Designing a minibinder against a VapC family toxin

A site that mixes aromatic rings with charged and polar groups poses a chemical problem: a binder must cover the oily surface without leaving buried polar atoms unpaired. Here that mostly helical site belongs to a VapC family toxin of a type II toxin-antitoxin system from a Nitrososphaerota archaeon.

The target sequence is: MTRRWRFRETGDAKLSLNARSYAFDAGVIFLFYAGVPSVRAFFDRVFAGRASGFVSEVNLAEFYYKTAEKKGVDVAEIQYRQVRGSPLKVVAPDEDTTREAALWKFRNRTLSLADCFAIATWRERAQILLTTDSELAKLKGVKSEYISVP

The starting binder, 69 residues long, is: DEERERLIARLRELAEALAELGPEFAEEFRQAVDVLAQPDDDPESQAAQKIFLRYHVRKAERVIREARA

Folding the sequences together gives this model.
Amino acid sequence: MTRRWRFRETGDAKLSLNARSYAFDAGVIFLFYAGVPSVRAFFDRVFAGRASGFVSEVNLAEFYYKTAEKKGVDVAEIQYRQVRGSPLKVVAPDEDTTREAALWKFRNRTLSLADCFAIATWRERAQILLTTDSELAKLKGVKSEYISVP
Amino acid sequence: DEERERLIARLRELAEALAELGPEFAEEFRQAVDVLAQPDDDPESQAAQKIFLRYHVRKAERVIREARA
């Protein structure tokens, strides 16, 4: 029996799946590995070439470190290499991206620095930031889609 | 995990075919084989690995078809 995942969305989620570019934070990558269907839908679009997906080196470092804490360095290294070899575009901050992230951190002291680099990556490269951070999702001036952790 | 083993074998076969077309064609897929054939006991990594394998196999097949057309 083939199970088809169906959308039952209110407006904002439908608009997010029409976007052509995404920035991802580390939490969203965790949920991809956990098999969360709403996250899988965004990854499916990127893998099909219907959207670009961007992740900062800073957020990938957070993904590595937290995976290593939970599952050990051997698993973290495997998953890190999987992400790098995927259609996701891993991007290094340049001078302007770093300044942008610093200003977001200065203005929003409760955000982690990694969150601020995710925001800067969104600003530079993407239409929507996908995030598991509820405080980030509340920020004015950041176009984001909040994905609750199950 | 019969599907995983089949996909790895298929990707290796496709990577060899692409290497015969030219070394620049094969580098991406050789790297994909190196990453995706690694042993891994983690079930989440194994599940994601199959998703990545299906992506690379489909891409390699498309590249070969376009090169032969």
């Amino acid at each position: 029996m083939t199970r088809r995942w169906r959308f039952r969305e209110t407006g904002d989620a439908k608009l997010s799946l029409n976007a052509r570019s995404y920035a991802f934070d580390a939490g969203v990558i965790f949920l991809f590995y956990a098999g969360v269907p709403s996250v899988r839908a965004f990854f499916d679009r990127v893998f099909a070439g219907r959207a670009s997906g961007f992740v900062s080196e800073v957020n990938l470092a957070e993904f590595y470190y937290k995976t290593a804490e939970k599952k050990g360095v051997d698993v973290a290294e495997i998953q890190y290499r999987q992400v790098r070899g995927s259609p996701l575009k891993v991007v290094a901050p340049d001078e302007d991206t770093t300044r942008e992230a610093a200003l977001w951190k200065f203005r929003n002291r409760t955000l982690s620095l990694a969150d601020c680099f995710a925001i800067a990556t969104w600003r530079e490269r993407a239409q929507i930031l996908l995030t598991t951070d509820s405080e980030l999702a509340k920020l004015k001036g950041v176009k984001s889609e909040y994905i609750s952790v199950p | 995990d019969e599907e995983r083993e089949r996909l790895i074998a298929r990707l290796r076969e496709l990577a060899e075919a692409l290497a015969e077309l030219g070394p620049e064609f094969a580098e991406e897929f050789r790297q994909a084989v190196d990453v995706l054939a690694q042993p891994d006991d983690d079930p989440e990594s194994q599940a994601a690995q199959k998703i990545f394998l299906r992506y690379h196999v489909r891409k390699a097949e498309r590249v070969i078809r376009e090169a032969r057309a």

All structures and effects on binding here come from computational prediction, not measurement. Each step makes one or more swaps in the binder and is compared with the reference, the best design so far.

Is a gain, a loss or no change predicted from D40L+S45G? No real change, so the reference stays. In the binder's loop, Leu40 rests against target Ile78 as Asp40 did. In helix 3, Gly45 gives up serine's hydrogen bond to target Gln79. Nearby contacts both form and break, perhaps balancing out.

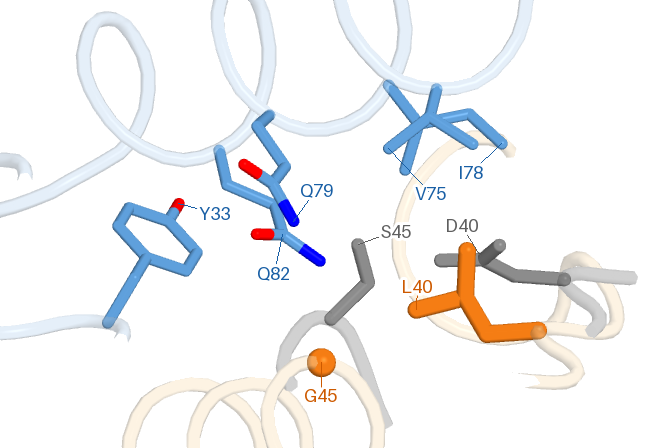
D40L+S45G is shown with old side chains gray, new ones orange and target residues, including Ile78 and Gln79, blue. Dashes in these pictures mark polar contacts in a single prediction; the description keeps to bonds found in a majority of the models.

Would D42N+E44L be expected to give a better binder? No, a far worse one, with no reliable placement on the target. In the reference, loop residue Asp42 and helix 3 residue Glu44 both form salt bridges with target Lys71. Removing both charges plausibly unfastens this end of the interface, though neither swap is tested alone.

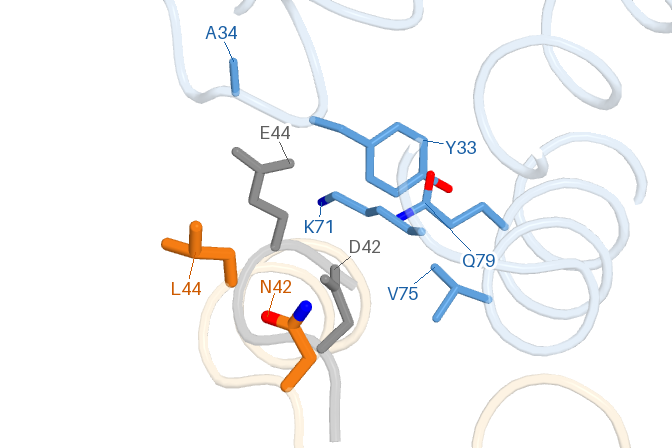
D42N+E44L is overlaid on the reference pose near target Tyr33, Lys71 and Val75.

Is the modelled effect of V35T on affinity enhancing, neutral or detrimental? Detrimental. Val35, in binder helix 2, lies against target Arg81 and Gln82. The similarly shaped threonine keeps both contacts and adds a hydrogen bond to Arg81, but that bond may not repay the cost of pulling a hydroxyl out of water.

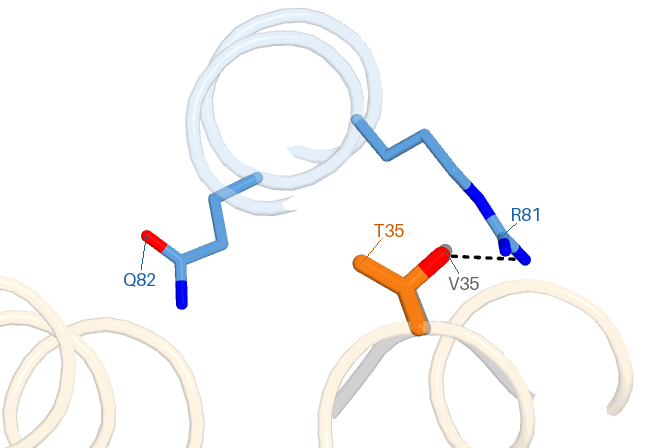
V35T is shown beside target Arg81 and Gln82.

Is the I51Y+F52Y variant a weaker or stronger partner for the target? Weaker, the prediction suggests. Both helix 3 positions still touch target Phe32 and Phe47, while Tyr51 adds hydrogen bonds to target Asp44 and Tyr52 bonds to target Tyr33. Binder Ala48, however, loses contact with Phe32, so the larger, more polar pair may disturb the fit.

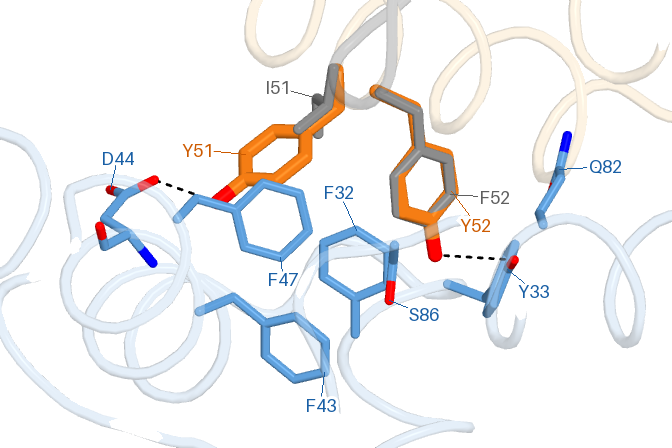
I51Y+F52Y is shown among target Phe32, Tyr33, Asp44 and Phe47.

Does P39M+F52S compromise predicted recognition of the target? Yes, severely, and no dependable complex emerges. Pro39 in the binder's loop only grazes target Ile78, whereas binder Phe52 nestles among target Phe32, Phe47, Gln82 and Ser86. Losing that ring seems the likelier cause, but this pair cannot establish it.

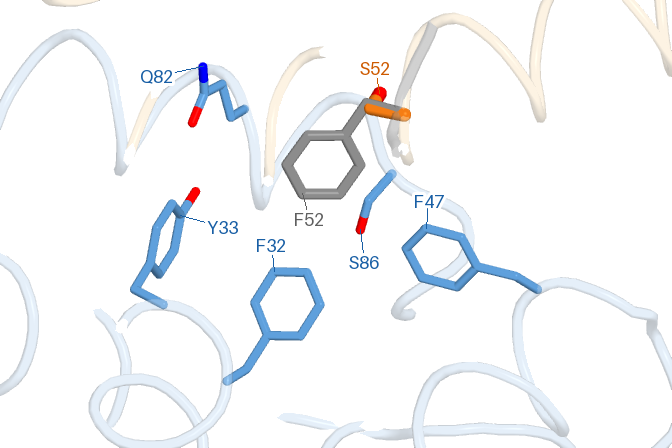
F52S is overlaid on the reference pose near target Phe32, Phe47 and Gln82.

Does F52S alone push the computed affinity up or down? Far down, again without a trustworthy binding position. This swap is therefore damaging even with binder Pro39 intact. A small, polar serine probably cannot cover the rings of target Phe32 and Phe47.

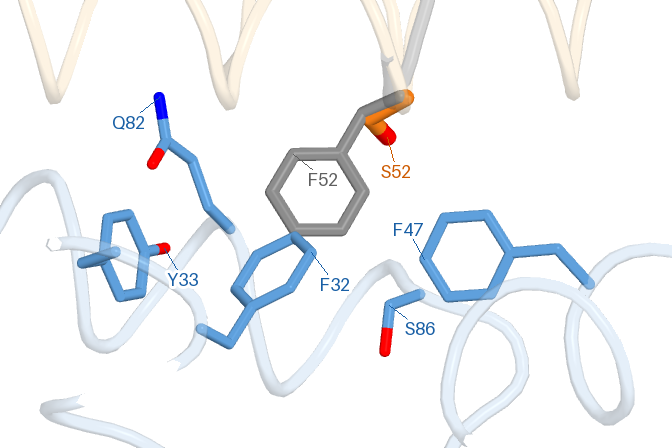
F52S is drawn on the reference pose with target Phe32, Phe47 and Ser86.

Does the prediction show gain, loss or no change from P39A+Q49R? Essentially no change. Before and after, the binder's loop position 39 only brushes target Ile78, and its helix 3 position 49 hardly reaches target Gln82. Surrounding contacts shuffle, but neither side chain appears to bear much load.

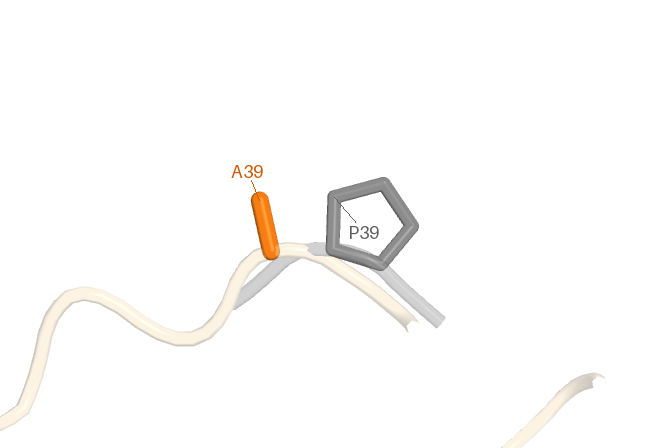
P39A is shown with no target residue near enough to draw.

Would ordering Q38E+A48V give a better binder than the reference? No, it is predicted to be worse. Loop residue Glu38 gains packing against target Ile78 and a salt bridge with target Arg81. In helix 3, Val48 meets target Phe32 and Tyr33 as alanine did. These contacts do not explain the loss, though valine's bulk and poorer fit to helices might contribute.

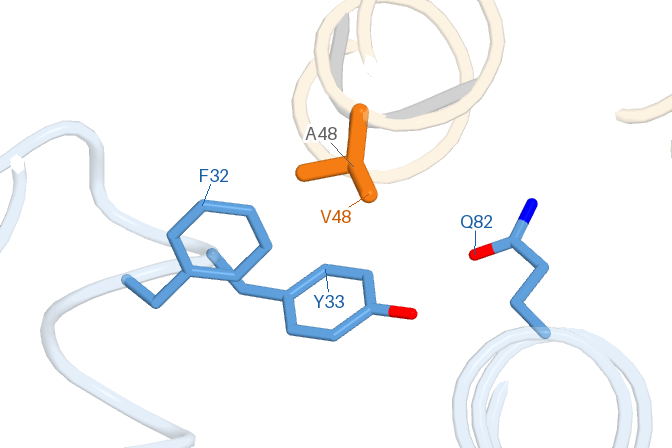
A48V is shown beside target Phe32, Tyr33 and Gln82.

Should F52E be classed as enhancing, neutral or detrimental for predicted affinity? Strongly detrimental, leaving the binder's placement unresolved. Glutamate would put a charge where the binder's ring meets target Phe32 and Phe47. As with serine, the likely trouble is a water-loving group facing an oily surface.

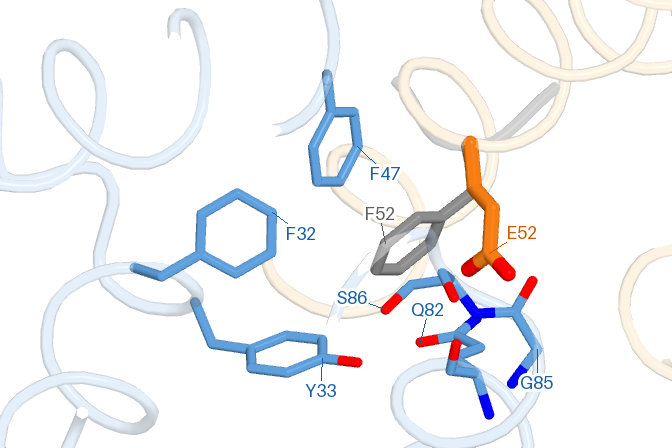
F52E is overlaid on the reference pose near target Phe32, Tyr33 and Phe47.

Does F52L make a weaker or stronger partner? Stronger, as modelled, and it becomes the reference. Leu52 keeps contact with target Phe32, Phe47 and Gln82, exchanging Ser86 for Tyr33. The backbone of binder Val35 gains a hydrogen bond to Gln82, while binder Ser45 loses its bond to target Gln79. Leucine is still hydrophobic, and its smaller, branched shape may let the helices settle more comfortably.

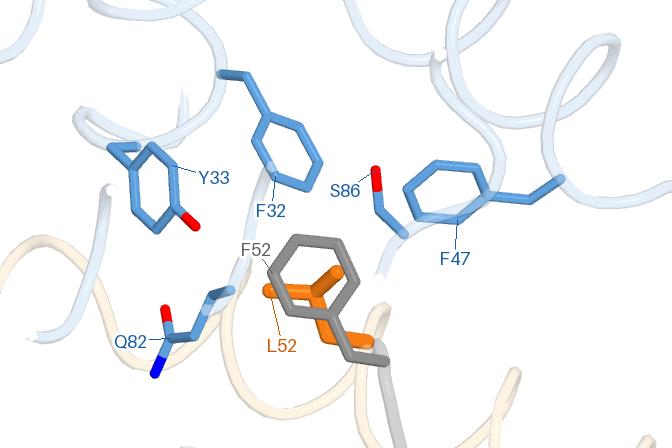
F52L is shown among target Phe32, Tyr33, Phe47 and Gln82.

Is recognition of the target compromised by E44G+S45E? Yes, predicted recognition falls sharply, and no convincing pose remains. In helix 3 of the reference, Glu44 touches target Ala34 and pairs with target Lys71, while Ser45 lies against target Tyr33. The swaps move a negative charge along by one position and introduce a flexible glycine. Without a reliable structure, the cause stays open.

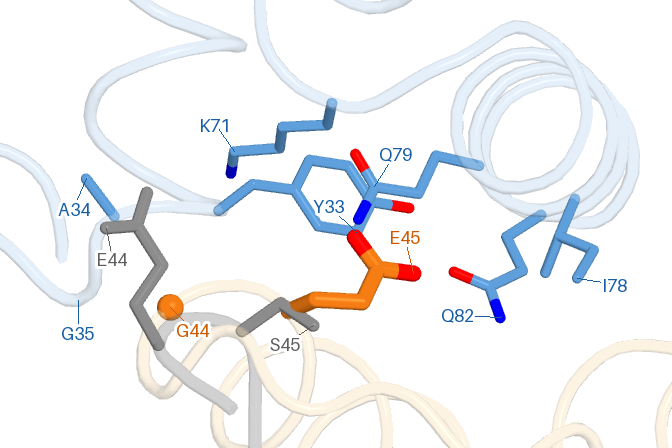
E44G+S45E is overlaid on the reference pose near target Tyr33, Ala34 and Lys71.

Which way does L36K+D42W move the expected affinity? Far down. Helix 2 position 36 loses its contact with target Gln82. In the loop, Trp42 leans on target Ile78, abandoning aspartate's links to target Lys71, Val75 and Gln79. Binder Val35 also loses its backbone bond to Gln82, so the damage may be spread across both regions.

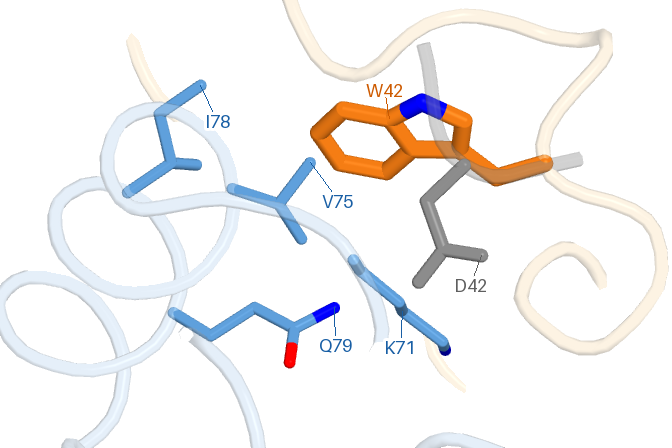
D42W is shown with target Lys71, Val75, Ile78 and Gln79.

Gain, loss or no change from Q49E? No appreciable change is predicted, and the swap is not kept. Where binder Gln49 scarcely met target Gln82, glutamate now packs and hydrogen-bonds there. Binder Ser45 gains hydrogen bonds too, but some packing disappears elsewhere, and the added polar contacts bring no evident net benefit.

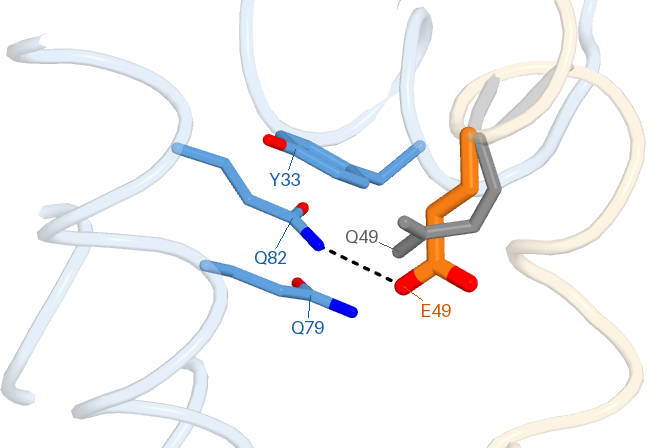
Q49E is shown beside target Tyr33, Gln79 and Gln82.

Would P39V+H56L give a better binder? No, a far worse one by prediction. Loop position 39 has no lasting target contact either way, and helix 3 position 56 loses only a glancing touch on target Gly85. The harm may be indirect, since binder Leu52 parts from target Phe32 and binder Val35 loses its backbone bond to target Gln82.

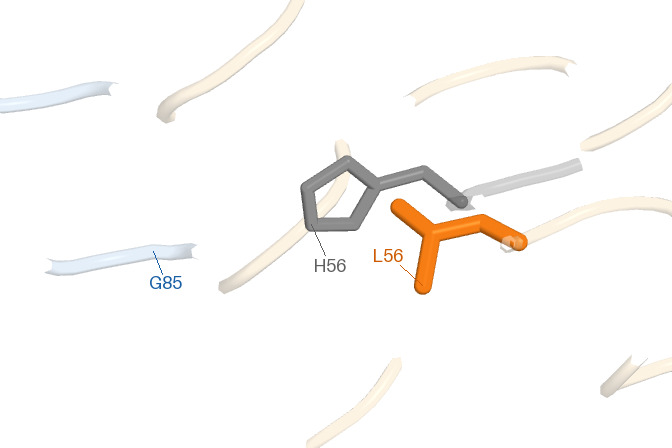
H56L is shown near target Gly85.

Is E44G+I51S enhancing, neutral or detrimental to computed affinity? Enhancing, and both helix 3 swaps join F52L in the reference. Gly44 surrenders the salt bridge with target Lys71. Ser51 loses isoleucine's contact with target Arg40 but still meets target Phe32 and Phe47, and it hydrogen-bonds to target Asp44. Elsewhere, binder Asp34 pairs with target Arg81, and binder Ser45 bonds to target Gln79 and, backbone to backbone, to target Tyr33. The smaller residues may let the helix reseat, though neither earns the credit alone.

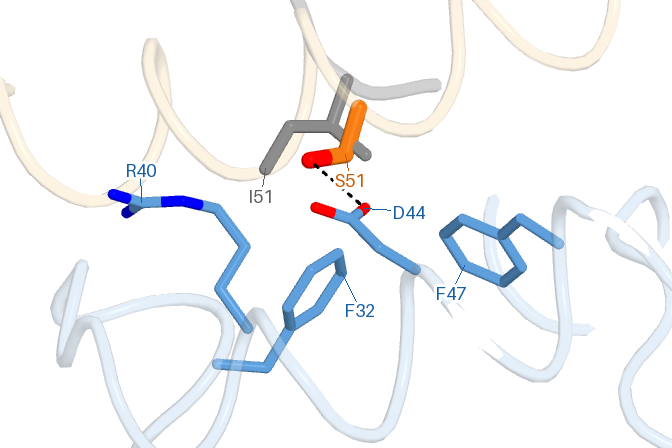
I51S is shown among target Phe32, Arg40, Asp44 and Phe47.

Is the R58N variant predicted to be a weaker or stronger partner? Apparently neither, so Arg58 stays in helix 3. The shorter asparagine loses arginine's hydrogen bond to the backbone of target Phe47, and binder Ser45 loses its bond to target Gln79. Both bonds seem dispensable here.

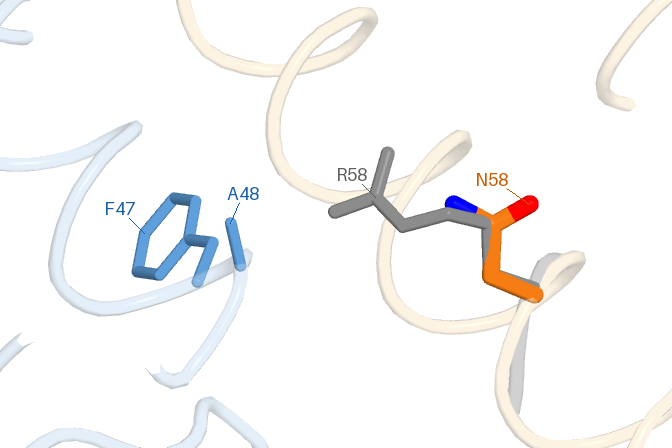
R58N is shown near target Phe47 and Ala48.

Does S45E+A60S compromise recognition of the target? No, modelled recognition improves, and both helix 3 swaps are kept. Glu45 retains the backbone bond to target Tyr33 and the bond to target Gln79, adding packing and a salt bridge with target Lys71. In binder helix 2, Gln31 and Asp34 gain contacts as Val35 loses its own. Position 60 stays off the target, making Glu45 the likelier contributor, although it is not tested alone.

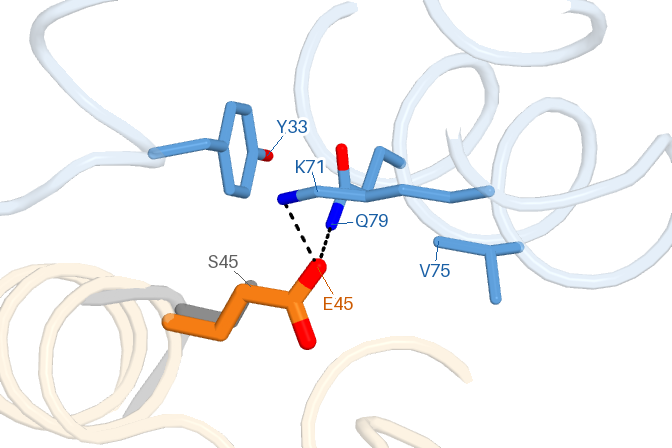
S45E is shown with target Tyr33, Lys71, Val75 and Gln79.

The best design overall carries E44G+S45E+I51S+F52L+A60S. It is predicted to bind far better than the start, with a confidently modelled interface. Its sequence is: DEERERLIARLRELAEALAELGPEFAEEFRQAVDVLAQPDDDPGEQAAQKSLLRYHVRKSERVIREARA

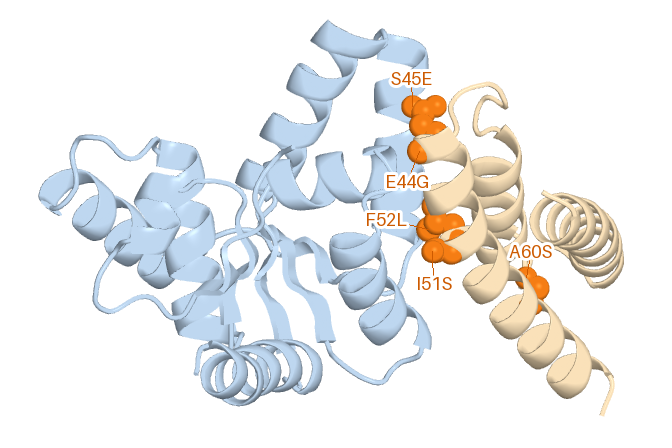
The final complex shows the target in pale blue, the binder in pale orange and side chains changed from the start as orange spheres.

The predictions favor a binder whose helix 3 covers target Phe32, Tyr33 and Phe47. Binder position 52 needs a hydrophobic side chain, with leucine preferred to phenylalanine and both far ahead of serine or glutamate. Around it, the best design has a small Ala48, a Ser51 that reaches target Asp44, and an aromatic Tyr55, never varied, against target Phe47 and Pro87. The predictions also favor acidic partners for target Lys71, here binder Asp42 and Glu45, while binder Asp34 pairs with target Arg81. Context matters: E44G+S45E fares very poorly alongside Ile51 and Ala60, yet belongs to the best design when both are serine.

The predictions argue against threonine at binder position 35, paired tyrosines at 51 and 52, and stripping away the acids that face target Lys71. They also disfavor Q38E+A48V, L36K+D42W and P39V+H56L, each judged only as a pair. Added hydrogen bonds and salt bridges do not reliably raise predicted affinity, and seem to help only when the surrounding fit suits them.